The target was a bacterial BRCT domain-containing protein, and the sequence used may represent a single domain of it. The site was a largely helical surface with an adjoining loop, and the binder was an antibody Fv comprising heavy-chain (HC) and light-chain (LC) variable domains.

Target sequence: MNIRIQNFGENLLNRPSGREAFLMAKAYIFKDIKPTEEIVLDFEEIKVMTPSWLDEFITGIKTEFNNELKYINTENPSVSASLKTILV

Starting design: VH: QVQLVQSGAEVKKPGSSVKVSCKASGGTSSKVQYSWVRQAPGQGLEYLGYIIPFLDVINYNEKFKGRVTITADKSTSTAYMELSSLRSEDTAVYYCARSVPTGRDGRFKREVWGQGTMVTVSS VL: DVVMTQSPLSLPVTLGQPASISCRSSQSLVDDDGITYLNWFQQRPGQSPRRLIYKASNRASGVPDRFSGSGSGTDFTLKISRVEAEDVGVYYCMQSYTDEYTFGQGTKLEIK

Modelled complex:
Amino acid sequence: MNIRIQNFGENLLNRPSGREAFLMAKAYIFKDIKPTEEIVLDFEEIKVMTPSWLDEFITGIKTEFNNELKYINTENPSVSASLKTILV
Amino acid sequence: QVQLVQSGAEVKKPGSSVKVSCKASGGTSSKVQYSWVRQAPGQGLEYLGYIIPFLDVINYNEKFKGRVTITADKSTSTAYMELSSLRSEDTAVYYCARSVPTGRDGRFKREVWGQGTMVTVSS
Amino acid sequence: DVVMTQSPLSLPVTLGQPASISCRSSQSLVDDDGITYLNWFQQRPGQSPRRLIYKASNRASGVPDRFSGSGSGTDFTLKISRVEAEDVGVYYCMQSYTDEYTFGQGTKLEIK
Repeated sequence: MNIRIQNFGENLLNRPSGREAFLMAKAYIFKDIKPTEEIVLDFEEIKVMTPSWLDEFITGIKTEFNNELKYINTENPSVSASLKTILV
Repeated sequence: QVQLVQSGAEVKKPGSSVKVSCKASGGTSSKVQYSWVRQAPGQGLEYLGYIIPFLDVINYNEKFKGRVTITADKSTSTAYMELSSLRSEDTAVYYCARSVPTGRDGRFKREVWGQGTMVTVSS
Repeated sequence: DVVMTQSPLSLPVTLGQPASISCRSSQSLVDDDGITYLNWFQQRPGQSPRRLIYKASNRASGVPDRFSGSGSGTDFTLKISRVEAEDVGVYYCMQSYTDEYTFGQGTKLEIK
């Protein structure tokens, strides 16, 4: 299962928007996810993101789903820094 | 300010297909959901499915078992519903609705409905 | 399938008097976060449906405050505090708890 993070792209900067993005993904994207499916977070075309936004999104996934997470297209400096901050 | 204009009425033979369009006009955002509902003459409402184009999400009512196809064209702000293998019981007014999806508000905000499209299936 | 059952199916009301419509679901419509996925729609004669209520009790934008929704779990009520002539039409409850949204049979409100 591939999730293009840019699809949430109007506001990737704060915790409330990160939580809303997770709840939307839960409601519409993850509703029929199988336990064996991999969740691939795709950061292609991201211009700016914060650790706070990403922390809410990923924490939501990890709290409610046991699926393996994978991160692709993470070359953007704000994406790379955000991931480094939250994946300690 | 957003208005939905649906394509005109259609008369179809059993076994054929119909494709109904739903065009949004006015100050539009691409972060929207389109839903399709039908109403047979003198009957209640029946849900067909929805599409959320910016999330690449499509959902169908299982009752229609692959007879329904919902698509959208982001560049024209138009959603489409195609129903194949038409039967007389598919005679109905077909409505589209457009809303802003959210995870918090029961998934419905700023909902606007099209005027409806009468599809008549006659043998 | 979640079955939605409305009563009454026909509701004649005197202008200015209250009206009440009941809806019952075959299963709970409340998720783990406490969100209730019960909606009410109005369809005036010859018009498209219009959402009145979402989350059991929240009025949609532009809906007059004489409309109110209430209920818990499986039992829900739509109330109109003072019926006006423009309220004539058919009212539907709808569950959006599952992605196979289902409507009640409808309640026809008429002025007697």

All structures were computed, and every statement about binding is a prediction drawn from a modelled interface rather than a measurement. Residues are numbered sequentially along each chain, not by an antibody scheme.

In the starting model, HC Tyr50, Ile52, Val57, Pro101 and Arg107 gathered around target Tyr28. The HC loops also reached target Asn7, Phe8, Pro16, Glu20, Leu23 and Met24, while LC Asp33 and Asp99 formed salt bridges with target Lys26 and Lys31, respectively. Each candidate was built on and compared with the best design so far, termed the reference.

Candidate 1 combined HC Phe54Leu, HC Leu55Pro and LC Asp33Phe. In CDR-H2, Phe54 had made a backbone hydrogen bond to target Asn7, and Leu55 had rested against target Phe8 and Met24; Asp33, in CDR-L1, had paired with target Lys26. Predicted binding was reduced, and no reliable pose emerged. Proline may have distorted the loop and phenylalanine could not keep the salt bridge, but the effects were not separable.

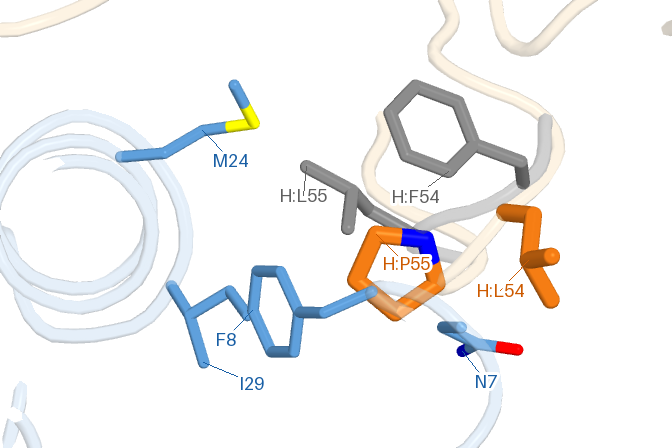
HC Leu55Pro and Phe54Leu laid onto the reference pose near target Asn7, Phe8 and Met24, with old side chains gray, new ones orange and target residues blue. Each close-up shows one of several predicted models, with close polar atoms joined by dashes; only those that persist from model to model count as bonds in the text.

Candidate 2 carried HC Arg104Glu, LC Tyr37Leu and LC Asn58Thr. Arg104, in CDR-H3, had hydrogen-bonded to the backbone of target Pro16 and lain against Leu23; neither LC residue had touched the target consistently. Computed binding went up, and this design became the reference. HC Glu104 only grazed target Leu23, the LC positions still made no steady contact, and HC Asp56 gained a hydrogen bond to target Asn7. The arginine contacts thus appeared dispensable, although no single edit could be credited.

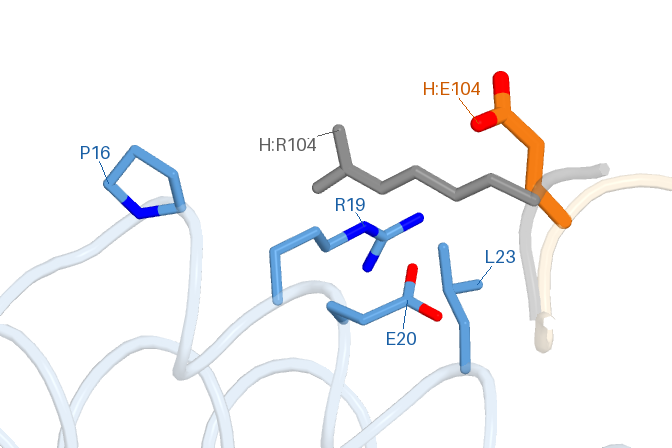
HC Arg104Glu with target Pro16, Arg19, Glu20 and Leu23.

Candidate 3 introduced HC Thr102Ile and Gly103Val into CDR-H3. Thr102 had brushed target Glu20, Met24 and Tyr28, and Gly103 had made a backbone hydrogen bond to Glu20. The pair was predicted to diminish binding. HC Ile102 formed a backbone hydrogen bond to target Tyr28, while HC Val103 met target Met24 and no longer bonded to Glu20. Replacing flexible glycine with a branched residue may have restricted the loop.

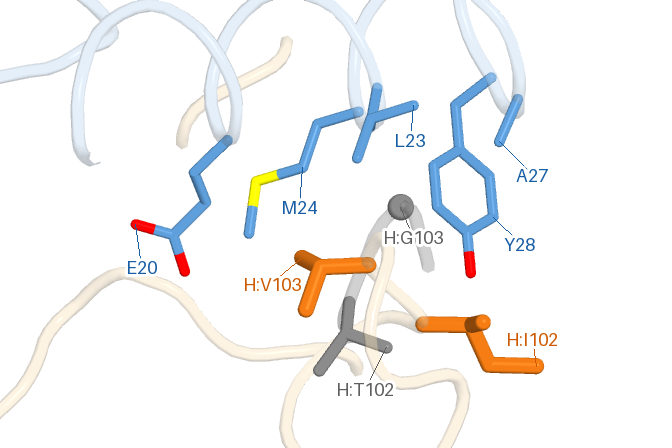
HC Thr102Ile and Gly103Val with target Glu20, Met24 and Tyr28.

Candidate 4 paired HC Lys31Thr with LC Asp99Tyr. The CDR-H1 lysine had hydrogen-bonded to the backbone of target Phe8, and the CDR-L3 aspartate had formed a salt bridge with target Lys31, close to the like-charged Asp32. Computed binding went down. HC Thr31 made no lasting contact, and LC Tyr99 lay against target Lys31 and Asp32. This packing probably did not repay the loss of the hydrogen bond and salt bridge.

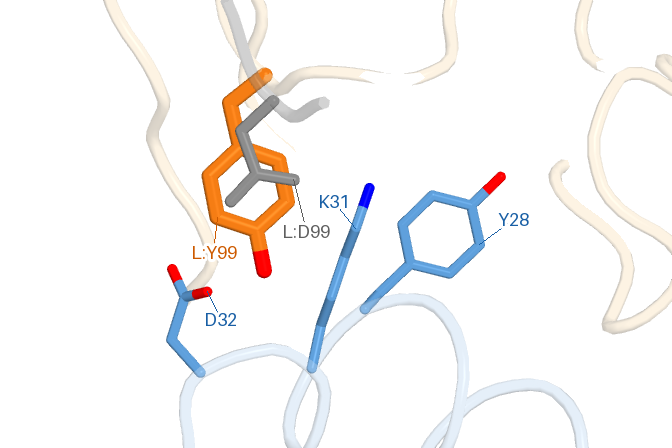
LC Asp99Tyr with target Tyr28, Lys31 and Asp32.

Candidate 5 carried only LC Asp99Glu, at the same partner of target Lys31. Predicted binding was essentially unchanged, and the reference was retained. Glutamate preserved the packing and salt bridge and remained near target Asp32, suggesting that extra length mattered little while the charge was kept.

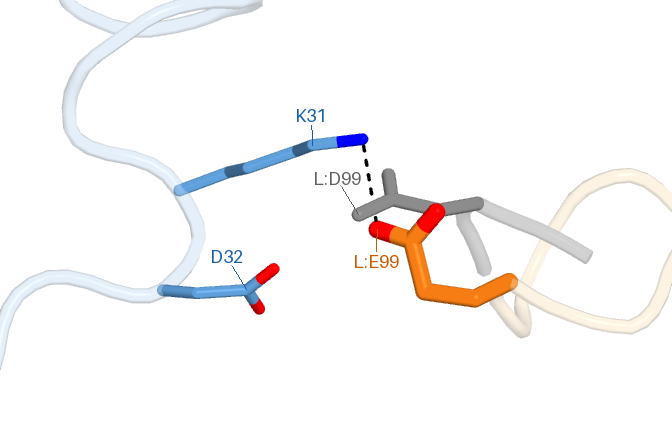
LC Asp99Glu with target Lys31 and Asp32.

Candidate 6 introduced HC Leu55Met, where the reference leucine had contacted target Phe8 and Tyr28. Predicted binding was reduced. Methionine touched target Met24, Tyr28 and Ile29 but no longer Phe8. Since both side chains are hydrophobic, leucine's branched shape or its contact with Phe8 probably made the difference.

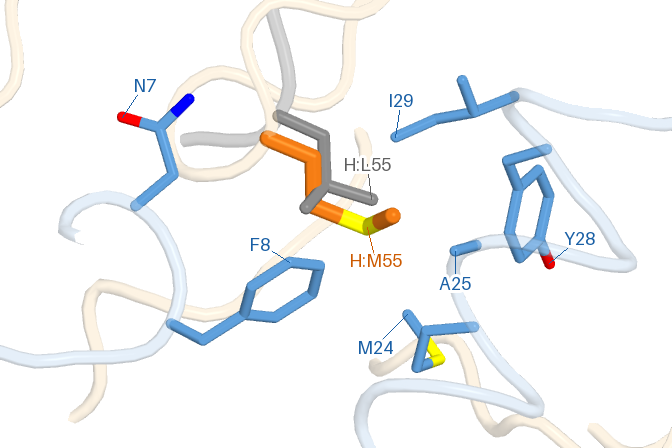
HC Leu55Met with target Phe8, Met24, Tyr28 and Ile29.

Candidate 7 carried HC Ile52Trp, at a CDR-H2 residue that had leaned on target Tyr28. Computed binding went down sharply, and the complex could not be modelled with confidence. The indole was probably too large for a space shared with the other side chains surrounding that tyrosine.

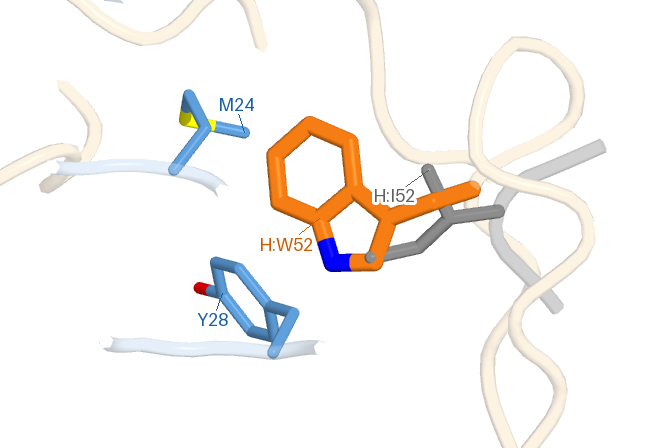
HC Ile52Trp with target Met24 and Tyr28.

Candidate 8 combined HC Lys31Phe and Pro101Phe. The lysine had bonded to the backbone of target Phe8, and the CDR-H3 proline had sat against target Tyr28. The edits were predicted to diminish binding greatly, and the pose was uncertain. Phenylalanine could not supply lysine's side-chain hydrogen bond, and an aromatic ring at HC position 101 may have crowded the interface.

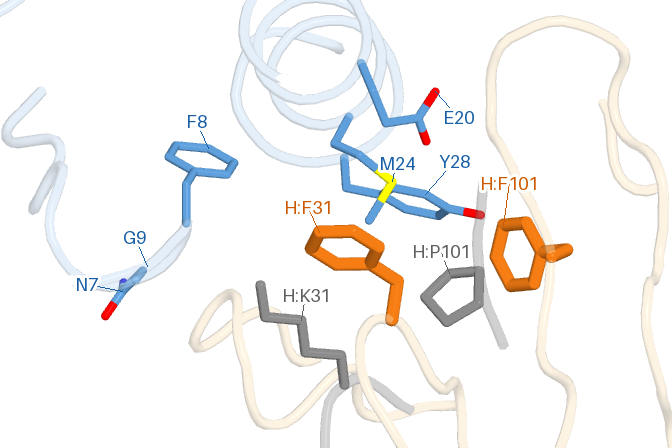
HC Lys31Phe and Pro101Phe laid onto the reference pose near target Phe8, Glu20, Met24 and Tyr28.

Candidate 9 comprised HC Pro101Tyr, LC Asp33Tyr and LC Tyr101Trp. The proline had contacted target Tyr28, the aspartate had paired with target Lys26 near Glu64, and LC Tyr101, in CDR-L3, had made no steady contact. Computed binding went down. HC Tyr101 met target Met24, and HC Phe108 reached target Tyr28. LC Tyr33 spread across target Arg19, Leu23, Lys26 and Glu64, hydrogen-bonding to the last, while LC Trp101 stayed unengaged. HC Asp105 gained a backbone hydrogen bond to target Glu20, but the bonds from HC Asp56 and Gly103 disappeared along with the salt bridge, losses that may have outweighed the wider packing.

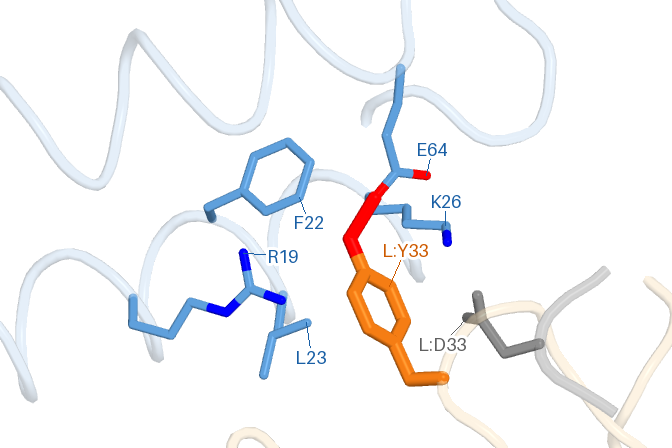
LC Asp33Tyr with target Arg19, Leu23, Lys26 and Glu64.

Candidate 10 joined HC Phe54Asn with Thr102Val. Phe54 had covered target Met24 and bonded through its backbone to Asn7, whereas Thr102 had only skimmed target Glu20, Met24 and Tyr28. Predicted binding was greatly reduced, with no dependable pose. Loss of hydrophobic cover over Met24 was a plausible cause, though the valine may also have contributed.

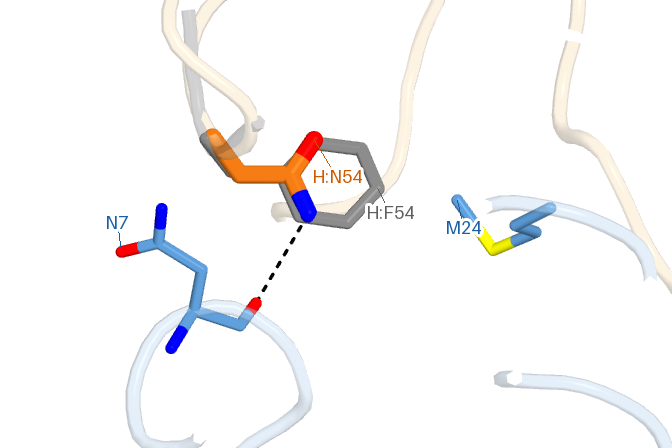
HC Phe54Asn with target Asn7 and Met24.

Candidate 11 altered consecutive CDR-H2 residues through HC Phe54Val, Leu55Ile and Asp56Ser. Together these had contacted target Phe8, Met24 and Tyr28 and hydrogen-bonded to Asn7. Computed binding went down steeply, and the Fv could not be placed reliably. Valine and isoleucine kept the segment hydrophobic, so altered shape or the removal of the aspartate may have been responsible.

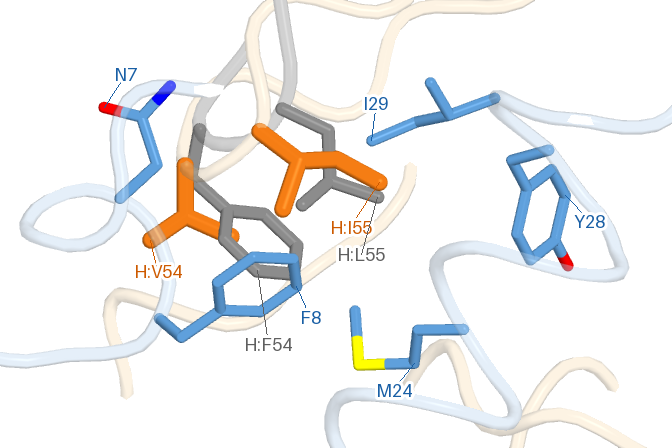
HC Leu55Ile and Phe54Val with target Asn7, Phe8, Met24 and Tyr28.

Candidate 12 carried HC Asp56Glu alone, lengthening the residue that had hydrogen-bonded to target Asn7. Computed binding stayed about level, and the edit was not carried forward. Glutamate also bonded to Asn7, so either acid appeared to serve.

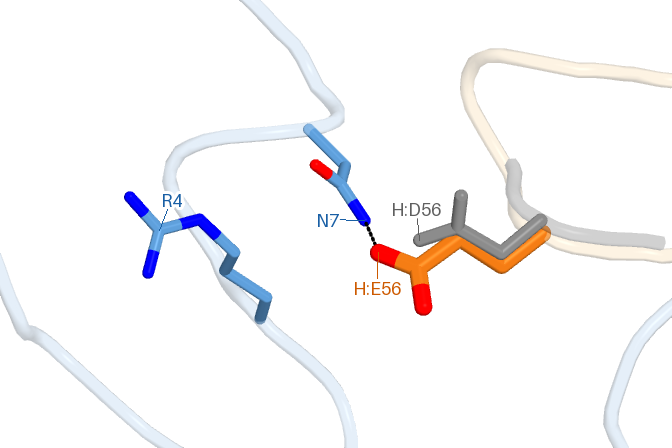
HC Asp56Glu with target Arg4 and Asn7.

Candidate 13 combined HC Leu55Tyr and LC Asp33Glu. The leucine had lain against target Phe8 and Tyr28, and the aspartate had paired with target Lys26 near Glu64. Predicted binding was much reduced, and the model gave no trustworthy contacts. Because the LC edit conserved charge, the bulky tyrosine was the likelier cause, although a longer acid near target Glu64 could also have been unfavorable.

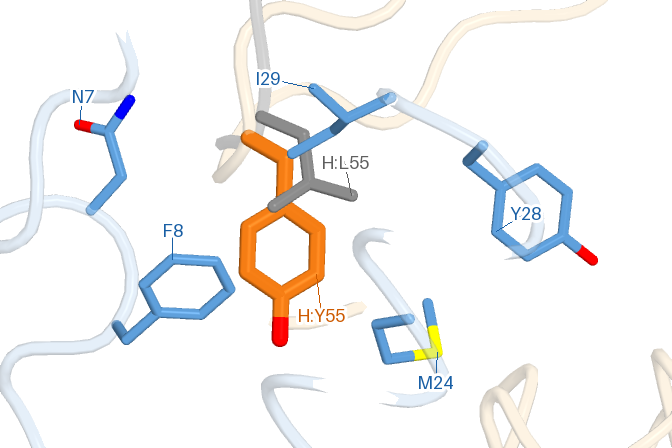
HC Leu55Tyr with target Phe8, Met24, Tyr28 and Ile29.

Candidate 14 paired HC Leu55Met with Gly103Asn, replacing the leucine beside target Phe8 and Tyr28 and the glycine whose backbone had bonded to target Glu20. The combination was predicted to diminish binding severely and yielded no well-defined pose. The decline exceeded that for Leu55Met alone, which suggested, in line with candidate 3, that a side chain at HC position 103 was poorly accommodated.

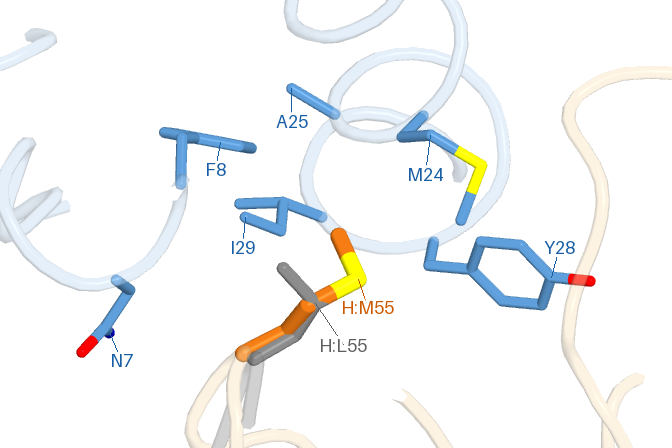
HC Leu55Met with target Asn7, Phe8, Met24 and Tyr28.

Candidate 15 introduced HC Pro101Ser, removing the proline ring that had rested on target Tyr28. Predicted binding was improved, and this design became the reference. The pose shifted: HC Ser101 hydrogen-bonded to target Glu20, HC Phe108 settled against target Met24 and Tyr28, and HC Lys31 lost its bond to target Phe8. A small hydroxyl-bearing residue probably suited the nearby carboxylate without the bulk of the aromatic residues tried there earlier.

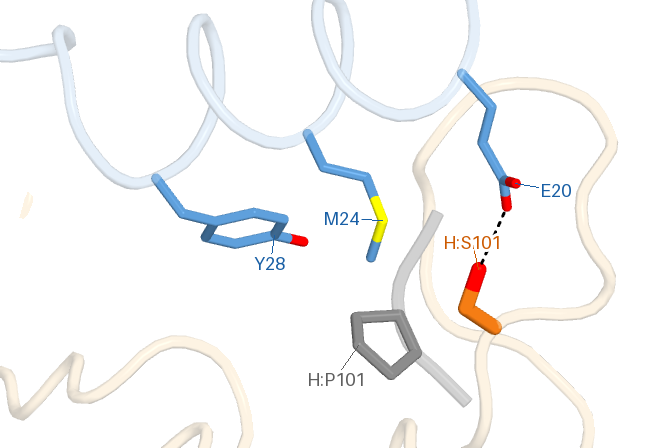
HC Pro101Ser with target Glu20, Met24 and Tyr28.

Candidate 16 combined HC Lys109Tyr in CDR-H3 with LC Tyr97Leu in CDR-L3. Neither original residue had contacted the target consistently. Computed binding went up markedly, and both edits entered the reference. HC Tyr109 still made no steady contact, and LC Leu97 only brushed target Lys31. Elsewhere, HC Arg107 came to lie against target Ala27 and Tyr28, HC Lys31 recovered its bond to the target Phe8 backbone, and HC Gly103 lost its bond to target Glu20. The edited residues' own contacts did not explain the gain; one or both may have helped position the loops.

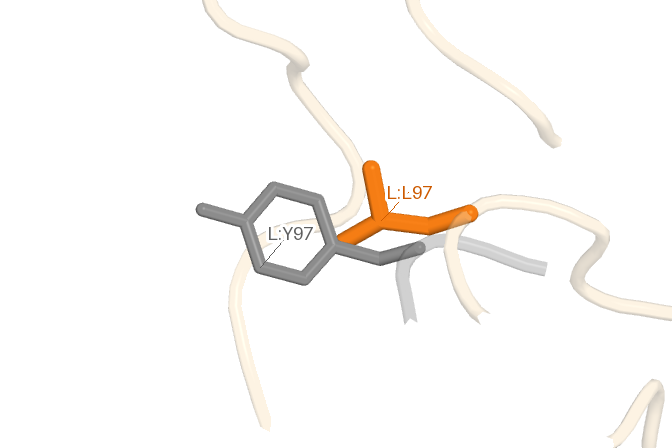
The LC Tyr97Leu edit, with no target residue near enough to be drawn.

Candidate 17 comprised HC Lys31His, Ile52Met and Phe108Tyr. The lysine had bonded to the backbone of target Phe8, the isoleucine had contacted target Tyr28, and the phenylalanine had touched both Met24 and Tyr28. Predicted binding was reduced. HC His31 lay against target Phe8 without the hydrogen bond, while HC Met52 and Tyr108 kept their predecessors' partners. HC Gly106 gained a backbone hydrogen bond to target Glu20, but HC Leu55 and Val57 lost contact with target Tyr28. Looser packing around that tyrosine, or the missing lysine bond, may have caused the decline.

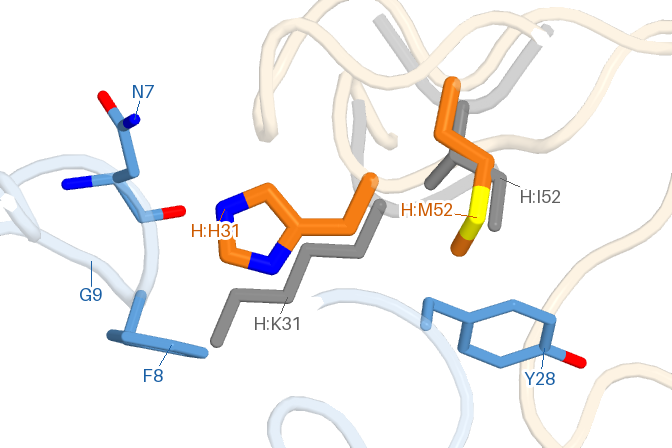
HC Lys31His and Ile52Met with target Asn7, Phe8, Gly9 and Tyr28.

The best design overall was candidate 16, whose predicted binding was greatly improved over the start and whose interface was modelled with confidence. It carried HC Pro101Ser, Arg104Glu and Lys109Tyr, together with LC Tyr37Leu, Asn58Thr and Tyr97Leu.

Final design: VH: QVQLVQSGAEVKKPGSSVKVSCKASGGTSSKVQYSWVRQAPGQGLEYLGYIIPFLDVINYNEKFKGRVTITADKSTSTAYMELSSLRSEDTAVYYCARSVSTGEDGRFYREVWGQGTMVTVSS VL: DVVMTQSPLSLPVTLGQPASISCRSSQSLVDDDGITLLNWFQQRPGQSPRRLIYKASTRASGVPDRFSGSGSGTDFTLKISRVEAEDVGVYYCMQSLTDEYTFGQGTKLEIK

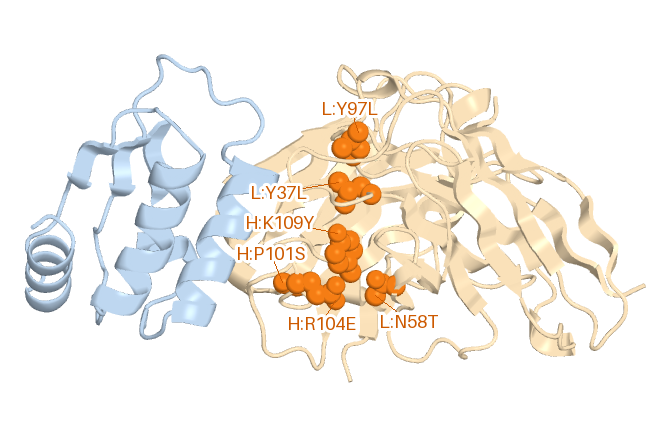
The whole final complex, with the target pale blue, the binder pale orange and side chains that differ from the start shown as orange spheres.

Overall, the predictions favored a closely fitted, mostly hydrophobic enclosure for target Tyr28, built from HC Tyr50, Ile52, Leu55, Val57, Arg107 and Phe108. This surface extended over target Met24 through HC Phe54 and Phe108, and over target Phe8 through HC Leu55. Around it, the preferred polar residues were a small hydrogen-bond donor at HC 101 for target Glu20, lysine at HC 31 for the target Phe8 backbone, and either acid at HC 56 for target Asn7. Target Lys26 was best matched by aspartate at LC 33, and target Lys31 by either acid at LC 99. HC Tyr109 and LC Leu97 were favored as a pair despite making little direct contact.

The predictions argued most directly against tryptophan at HC 52 and methionine at HC 55. With less certainty, because the edits came in groups, they also disfavored other replacements of HC Leu55, changes to HC Lys31, Phe54 or Gly103, aromatic residues at HC 101, and trading either LC salt bridge for aromatic packing.